Q: The target is a plant O-methyltransferase dimerisation domain-containing protein from rosids, possibly just one domain of it.

Target sequence: MSSTDEEDKQAQQYAMQLVSSSVLPMALKAATVLGVLEIIHRAGSGALISPSQIASQLPNLTNPNAPLILDRILRLLASHSILTCSLVTDHGNVVRLYGLAPVAKYFIRNNDGASLSPMLEFSHDKAITDMW

Starting nanobody, numbered sequentially: QVQLVESGGGLAKPGGSLRLSCVATGTDLKGYVTGWYRQAPGKDRELVAEISSYDGAKYADSVKGRFTISRDDAKNAVYLQMSDLKSEDTAVYYCNIRQKIIIDDRTIEYEYWGQGTRVTVSS

The two are predicted to dock like this:
């Protein structure tokens, strides 16, 4: 492999890293704006909840693909330890269930009043709206 | 099959310390709310402490500042560090785990108990 080929591969990898660095904050912002974290929280301490059940509680949601889009957001947040993800077999099918990880508390408004949600909402509101 | 095995109970003097352990087999504690209950002779079983990934530790008022609950996910175990023991802490201590699963429109609740470990605090 020539040095030019290796430099191109490294530049491509770096470009992909730059693009992907904004995906997590955008997914977290979407979850925060839609109230997804609050829905999981209201299910109870330690509760694990399906994407379809979360979607059924989202207000003003008319997109028939909402459960699929929601599942993509939830899987990304779980892969970064903002949510937990468990697999169960239900009627012969594998179902993903989600719960809150400790860091999620900083993105849910609570009795202490502190939240990082306003900081996330400051950027990319149009992109989040278009994504949903 | 889910089993919870408690250990670490025994005799202690007032002001002393004990560390209770509960090791789970047959399931992963990470998805559960885990905790300790106790039952003194002639009394109802009461919550002592519980811990979950999101909510952290919660304690009964009677043990706050004296007991510490912790969980070790690698060992699949939950612990209760008991300090400044008093005679009213005498009881059988039970490990408990519970999990609530909501699949679509169905709610499923699991709850498991250990067999108990006896703690006696006497001079």
């Amino acid at each position: 492999m020539s040095s030019t080929d290796e430099e191109d591969k490294q530049a491509q990898q770096y470009a992909m890293q730059l693009v992907s660095s904004s995906v997590l904050p955008m997914a977290l912002k979407a979850a925060t704006v839609l109230g997804v974290l609050e829905i999981i929280h209201r299910a109870g301490s330690g509760a694990l909840i399906s994407p379809s059940q979360i979607a059924s509680q989202l207000p003003n949601l008319t997109n028939p693909n909402a459960p699929l889009i929601l599942d993509r957001i939830l899987r990304l947040l779980a892969s970064h330890s903002i949510l937990t993800c468990s697999l169960v077999t239900d009627h012969g099918n594998v179902v993903r269930l989600y719960g809150l990880a400790p860091v999620a508390k900083y993105f849910i408004r609570n009795n202490d009043g502190a939240s990082l949600s306003p900081m996330l909402e400051f950027s990319h509101d149009k992109a989040i709206t278009d994504m949903w | 099959q889910v089993q919870l095995v408690e250990s670490g109970g025994g005799l202690a003097k007032p002001g002393g310390s004990l560390r209770l352990s509960c090791v789970a087999t047959g399931t992963d504690l990470k998805g559960y709310v885990t905790g300790w209950y106790r039952q003194a002779p002639g009394k109802d079983r009461e919550l002592v402490a519980e811990i979950s990934s999101y909510d952290g530790a919660k304690y009964a008022d009677s043990v706050k500042g004296r007991f510490t609950i912790s969980r070790d996910d690698a060992k699949n175990a939950v612990y209760l560090q008991m300090s400044d023991l008093k005679s009213e802490d005498t009881a059988v201590y039970y490990c408990n785990i519970r999990q609530k699963i909501i699949i679509d429109d169905r709610t499923i609740e699991y709850e498991y108990w250990g067999q108990g470990t006896r703690v006696t605090v006497s001079s």

A: Every structure and binding outcome here comes from prediction, and none from measurement.

Q: What do I101R and D105G do in the nanobody's CDR3?

A: They are predicted to strengthen binding, and the variant becomes the baseline. I101 lay against target L48 and L97, whereas arginine, whose long stem can also cover greasy surfaces, lies against V88 and L97. D105 only grazed target Q53, but glycine hydrogen-bonds to it through the backbone. Binder D104 shifts its backbone bond from target S50 to Q53, and binder K100 gains one to target G46. Glycine's flexibility may help the loop settle, though neither mutation is tested alone.

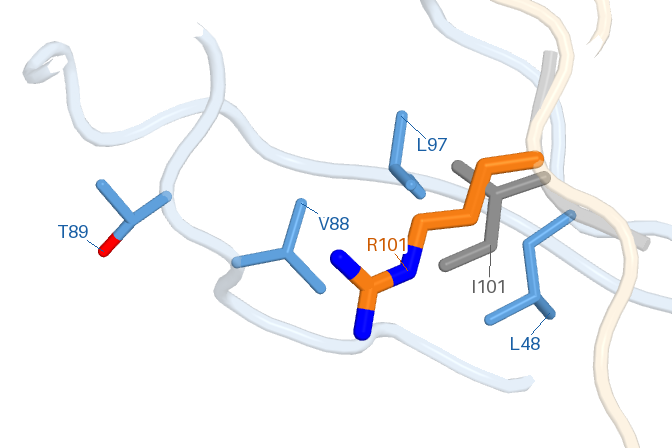
I101R beside target L48, V88 and L97, with the old side chain gray, the new one orange and target residues blue. Here and below, any dashes link polar atoms that lie close in one sampled model; the text follows the consensus of the predictions, so the two can differ.

Q: Next come R98Y and I108K, also in CDR3.

A: The modelled interaction gets stronger, so both are carried forward. The contacts offer little explanation. R98 brushed target S45, and tyrosine brushes S45 and G46. Lysine drops the isoleucine's faint contact with target D90, and binder D55 loses its hydrogen bond to target S45.

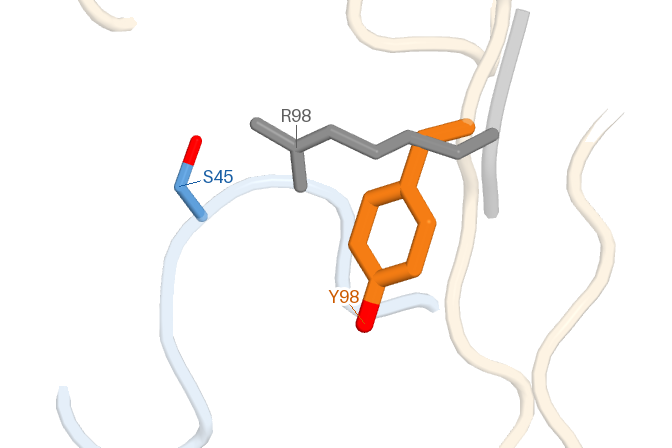
R98Y near target S45.

Q: What about Y54F and D55L in CDR2?

A: This variant is expected to be a much weaker binder, with no reliable placement on the target. In the baseline, Y54 nestles among target H41, L100, A104, K105 and I108, while D55 skims S45. Losing the hydroxyl or replacing an acid with a greasy side chain could each be responsible.

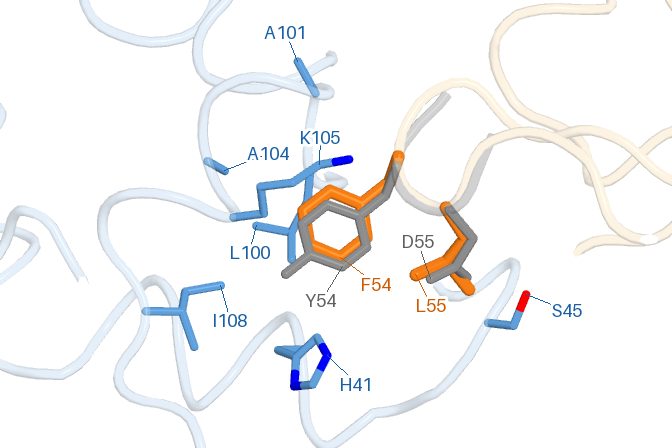
Y54F and D55L laid onto the earlier pose, near target H41, S45, L100 and K105.

Q: And G31I in CDR1 with I102R in CDR3?

A: The pair comes out far behind in the prediction. Isoleucine turns glycine's light touch on target S86 into fuller contact. R102 keeps the backbone bonds to target L48 and S50 and the contact with I49, but loses the isoleucine's packing against Q53. A charge probably fits poorly beside this partly hydrophobic surface, although G31I may contribute.

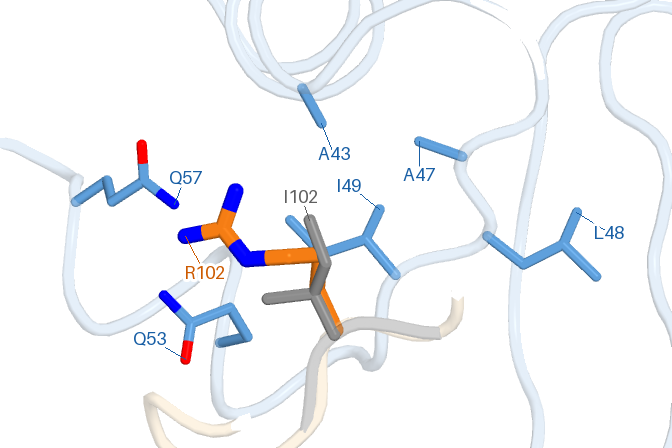
I102R among target L48, I49 and Q53.

Q: How does Y54H fare with R101T and R106Y?

A: Together they are predicted to weaken binding. In CDR2, histidine hydrogen-bonds to the backbone of target H41 and moves toward G44 and S45, abandoning L100, A104, K105 and I108. In CDR3, the short threonine keeps target L97 but not V88, and Y106 loses the arginine's salt bridge to target D90. Any of these losses could matter.

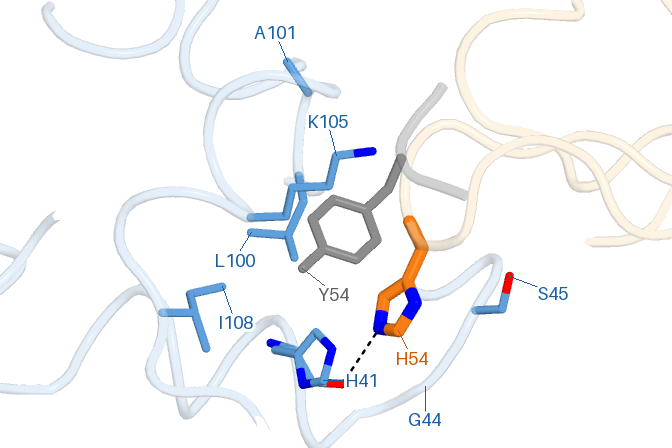
Y54H with target H41, G44, S45 and L100.

Q: What happens with V33F in CDR1 and I103Q in CDR3?

A: The modelled interaction gets much weaker, and no dependable pose emerges. V33 sat at the edge of target S45 and G46, where a phenyl ring may not fit. I103 rested against target S50, D90 and L97, and polar glutamine may be a poor partner for that leucine.

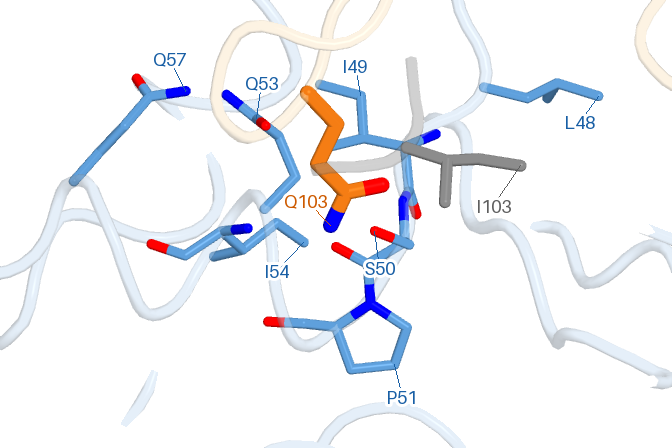
I103Q laid onto the earlier pose, near target L48, I49 and S50.

Q: Consider K30Y and Y32H in CDR1.

A: They are predicted to be tolerated, with no real gain, so the baseline stays. Neither original residue holds a steady target contact. Y30 now reaches target T84, while H32 still has no partner. An added contact need not improve a design.

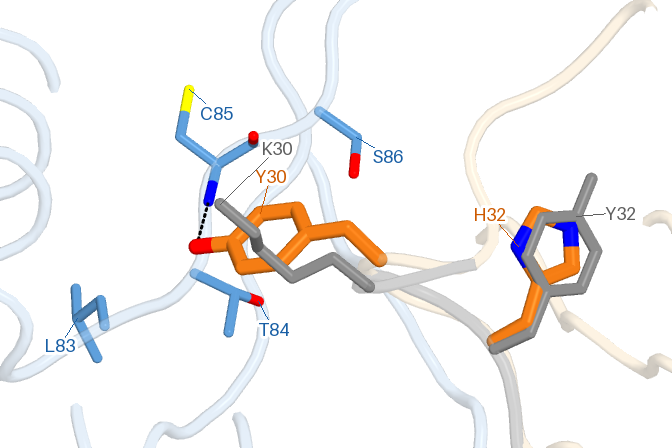
K30Y and Y32H near target T84, C85 and S86.

Q: What of K100W and R101I in CDR3?

A: These are predicted to be severely damaging. Tryptophan retains lysine's hydrogen bonds to the backbone of target A43, G46 and L48, still meets A47, and adds packing against G46. Isoleucine keeps target L97 but loses V88. That shorter reach, or the ring's bulk, may hurt, but the contacts change little for so large a drop.

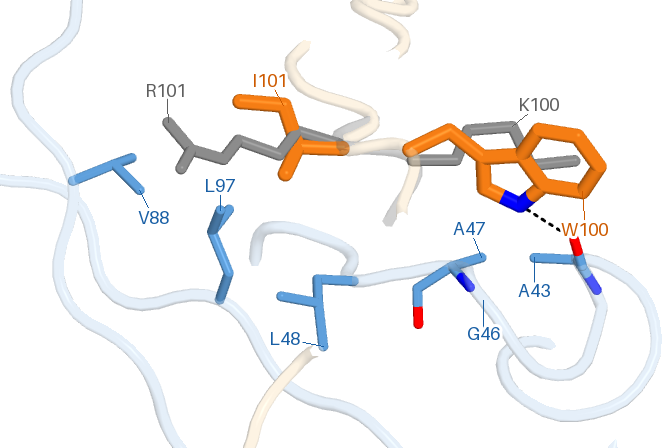
K100W and R101I with target A43, G46, L48, V88 and L97.

Q: And R101I with T107V and K108I, along the same loop?

A: In the prediction, this variant falls far behind. Positions 107 and 108 have no steady target contact before or after. I101 again misses target V88, and binder K100 loses its backbone bond to target G46. The shared mutation suggests arginine is preferable at 101, though making the loop greasier could also cost something.

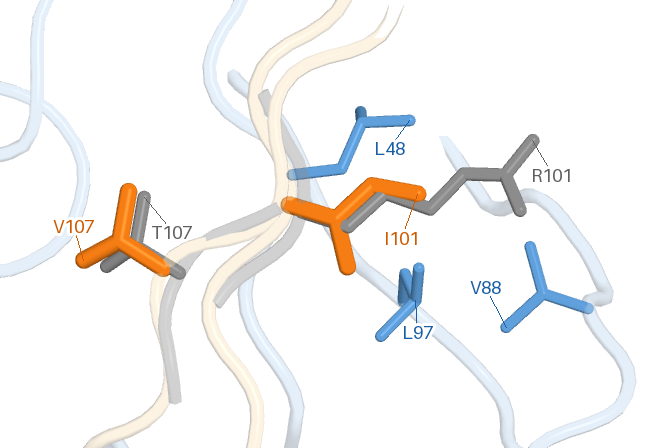
R101I and T107V, with target L48, V88 and L97.

Q: How about I102F, I103R and G105Y in CDR3?

A: They are predicted to weaken binding sharply, leaving the complex without a trustworthy pose. The two isoleucines covered target I49, Q53, S50, D90 and L97, and G105 bonded to Q53 through its backbone. Three larger side chains may simply crowd this closely fitted stretch.

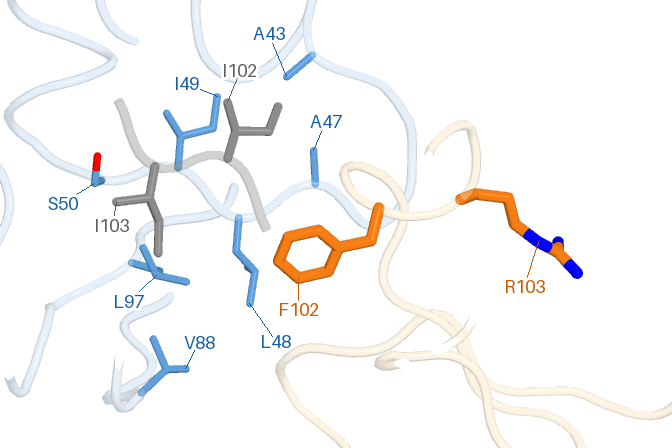
I102F and I103R laid onto the earlier pose, near target L48, I49, S50 and L97.

Q: What follows from S53A in CDR2 with K100L and R106G in CDR3?

A: A weaker binder is expected. Alanine, like serine, only skirts target T84, L100 and P102. Leucine preserves the backbone pairing with target G46 and L48 but loses the hydrogen bond to A43. Glycine removes the salt bridge to target D90, and binder D104 and G105 lose their backbone bonds to target Q53, though D104 gains a side-chain bond there. The lost polar anchors plausibly account for the decline.

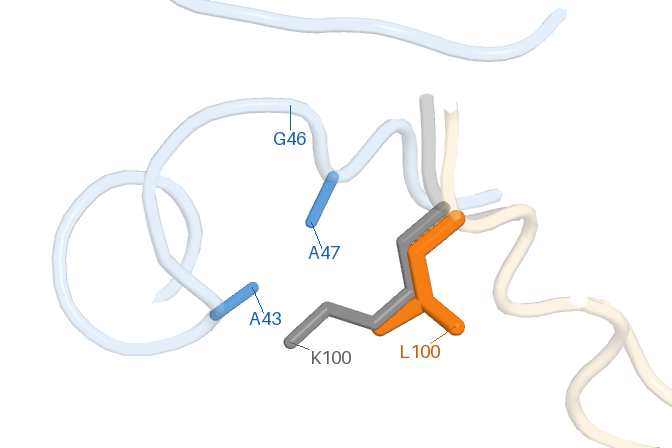
K100L beside target A43, G46 and A47.

Q: Take Y54N in CDR2 with D104I and G105T in CDR3.

A: Predicted binding weakens greatly, and the nanobody finds no convincing position. Asparagine lacks the broad ring that spanned target H41, L100 and I108. Isoleucine cannot reproduce D104's side-chain hydrogen bond to target S52, and branched threonine may restrict the backbone with which G105 reached target Q53.

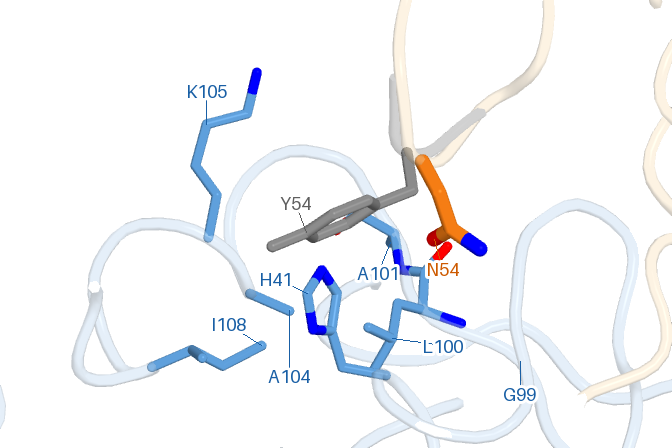
Y54N laid onto the earlier pose, among target H41, L100, K105 and I108.

Q: What about Y54W in CDR2 and I102L in CDR3?

A: The variant comes out behind in the prediction. Tryptophan keeps all of tyrosine's neighbours and adds target A101. Leucine keeps the backbone bonds to target L48 and S50 and the contact with I49, but loses Q53. Exact shape may matter more than hydrophobicity at either position.

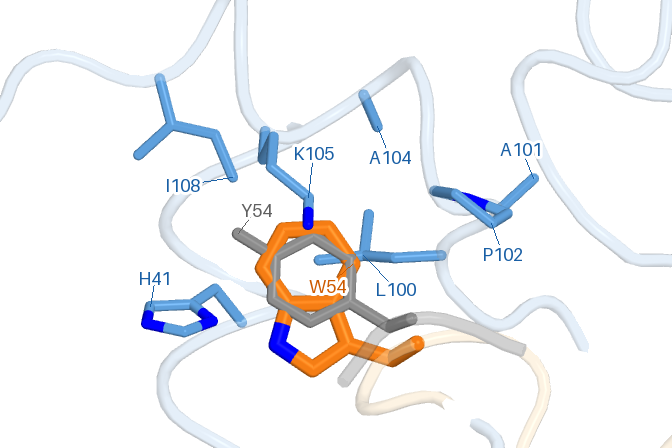
Y54W among target H41, L100, A101, K105 and I108.

Q: And G31K in CDR1 with D55N in CDR2?

A: The modelled interaction is essentially unchanged, and the baseline stands. Lysine leans on target S86, which glycine only grazed, and asparagine stays as marginal to target S45 as aspartate was. Position 31 appears to have room, and the charge at 55 seems dispensable in this pairing.

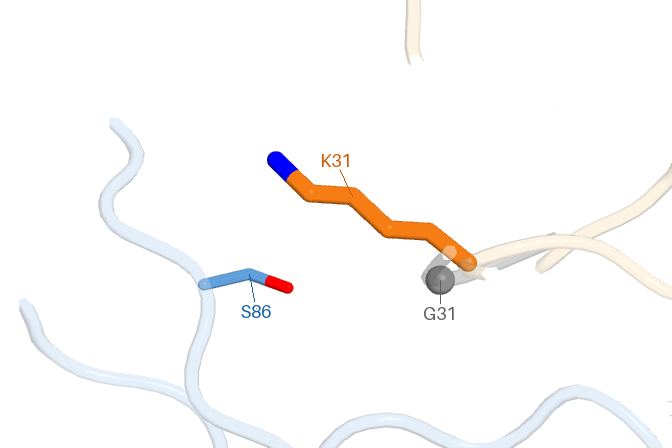
G31K next to target S86.

Q: What do S53Y and Y54T in CDR2 do with K100P in CDR3?

A: They are predicted to be highly damaging, and the pose becomes uncertain. Tyrosine adds bulk where serine just reached target T84 and L100–P102, while threonine removes the ring beside target H41 and I108. Proline has no backbone NH, so it probably disrupts the pairing K100 made with target G46 and L48.

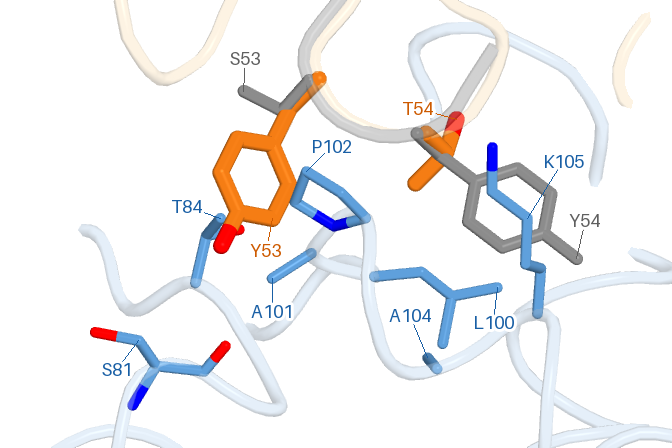
Y54T and S53Y laid onto the earlier pose, near target T84, L100, P102 and K105.

Q: How do K30Y, G31F and T34A fare in CDR1?

A: The trio is predicted to be advantageous and becomes the baseline. Y30 meets target T84, where lysine had no steady contact. F31 spreads across target T84, C85 and S86, a strand that glycine scarcely reached. Position 34 has no steady partner either way. Since K30Y brought no gain alongside Y32H, the flat phenyl ring is a plausible contributor, but it is not isolated.

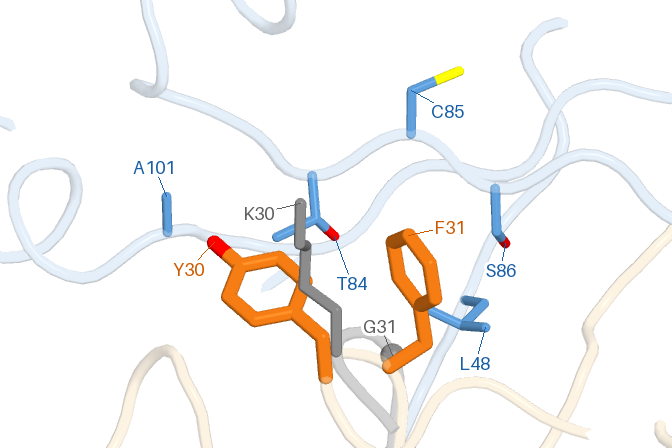
G31F and K30Y along target T84, C85 and S86.

Q: What about S53A and Y54W in CDR2 with G105A in CDR3?

A: This is expected to be a far weaker binder, with no credible pose. S53 only bordered target L100–P102, but Y54 filled its usual site and made a backbone bond to target K105. S53A and Y54W each allowed a pose in other variants, so their combination, or a methyl group where G105 meets target Q53, may be responsible.

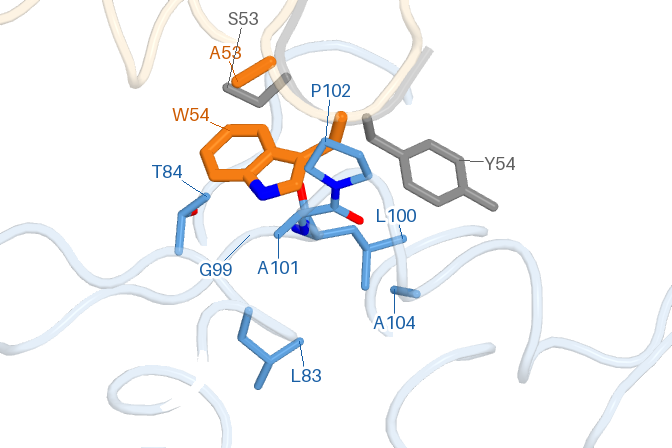
Y54W and S53A laid onto the earlier pose, near target T84, L100, A101 and A104.

Q: Which design is best overall?

A: The one carrying K30Y, G31F, T34A, R98Y, I101R, D105G and I108K. It is predicted to bind far more strongly than the start, with a confidently modelled interface.

Its sequence: QVQLVESGGGLAKPGGSLRLSCVATGTDLYFYVAGWYRQAPGKDRELVAEISSYDGAKYADSVKGRFTISRDDAKNAVYLQMSDLKSEDTAVYYCNIYQKRIIDGRTKEYEYWGQGTRVTVSS

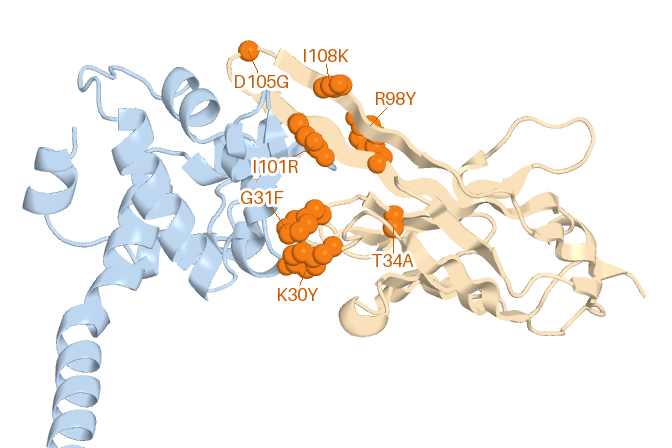
The final complex, with the target pale blue, the binder pale orange and side chains that differ from the start as orange spheres.

Q: What does this target want from a binder?

A: The predictions favor a CDR3 whose backbone pairs with target G46, L48 and S50 through binder positions 100 and 102. They favor lysine at 100 to bond to target A43, arginine at 101 to span V88 and L97, and isoleucines at 102 and 103 to cover I49 and L97. Binder D104 and a flexible G105 engage target S52 and Q53, while R106 pairs with target D90.

Outside CDR3, they favor tyrosine at 54, between target H41 and the L100–I108 stretch, and aromatics at 30 and 31 along target T84–S86.

They argue against replacing binder Y54, shortening R101, removing R106's charge, or putting proline, extra bulk or a residue larger than glycine at 100, 102 and 105, respectively. Because the mutations came in groups, each single-position preference remains an inference.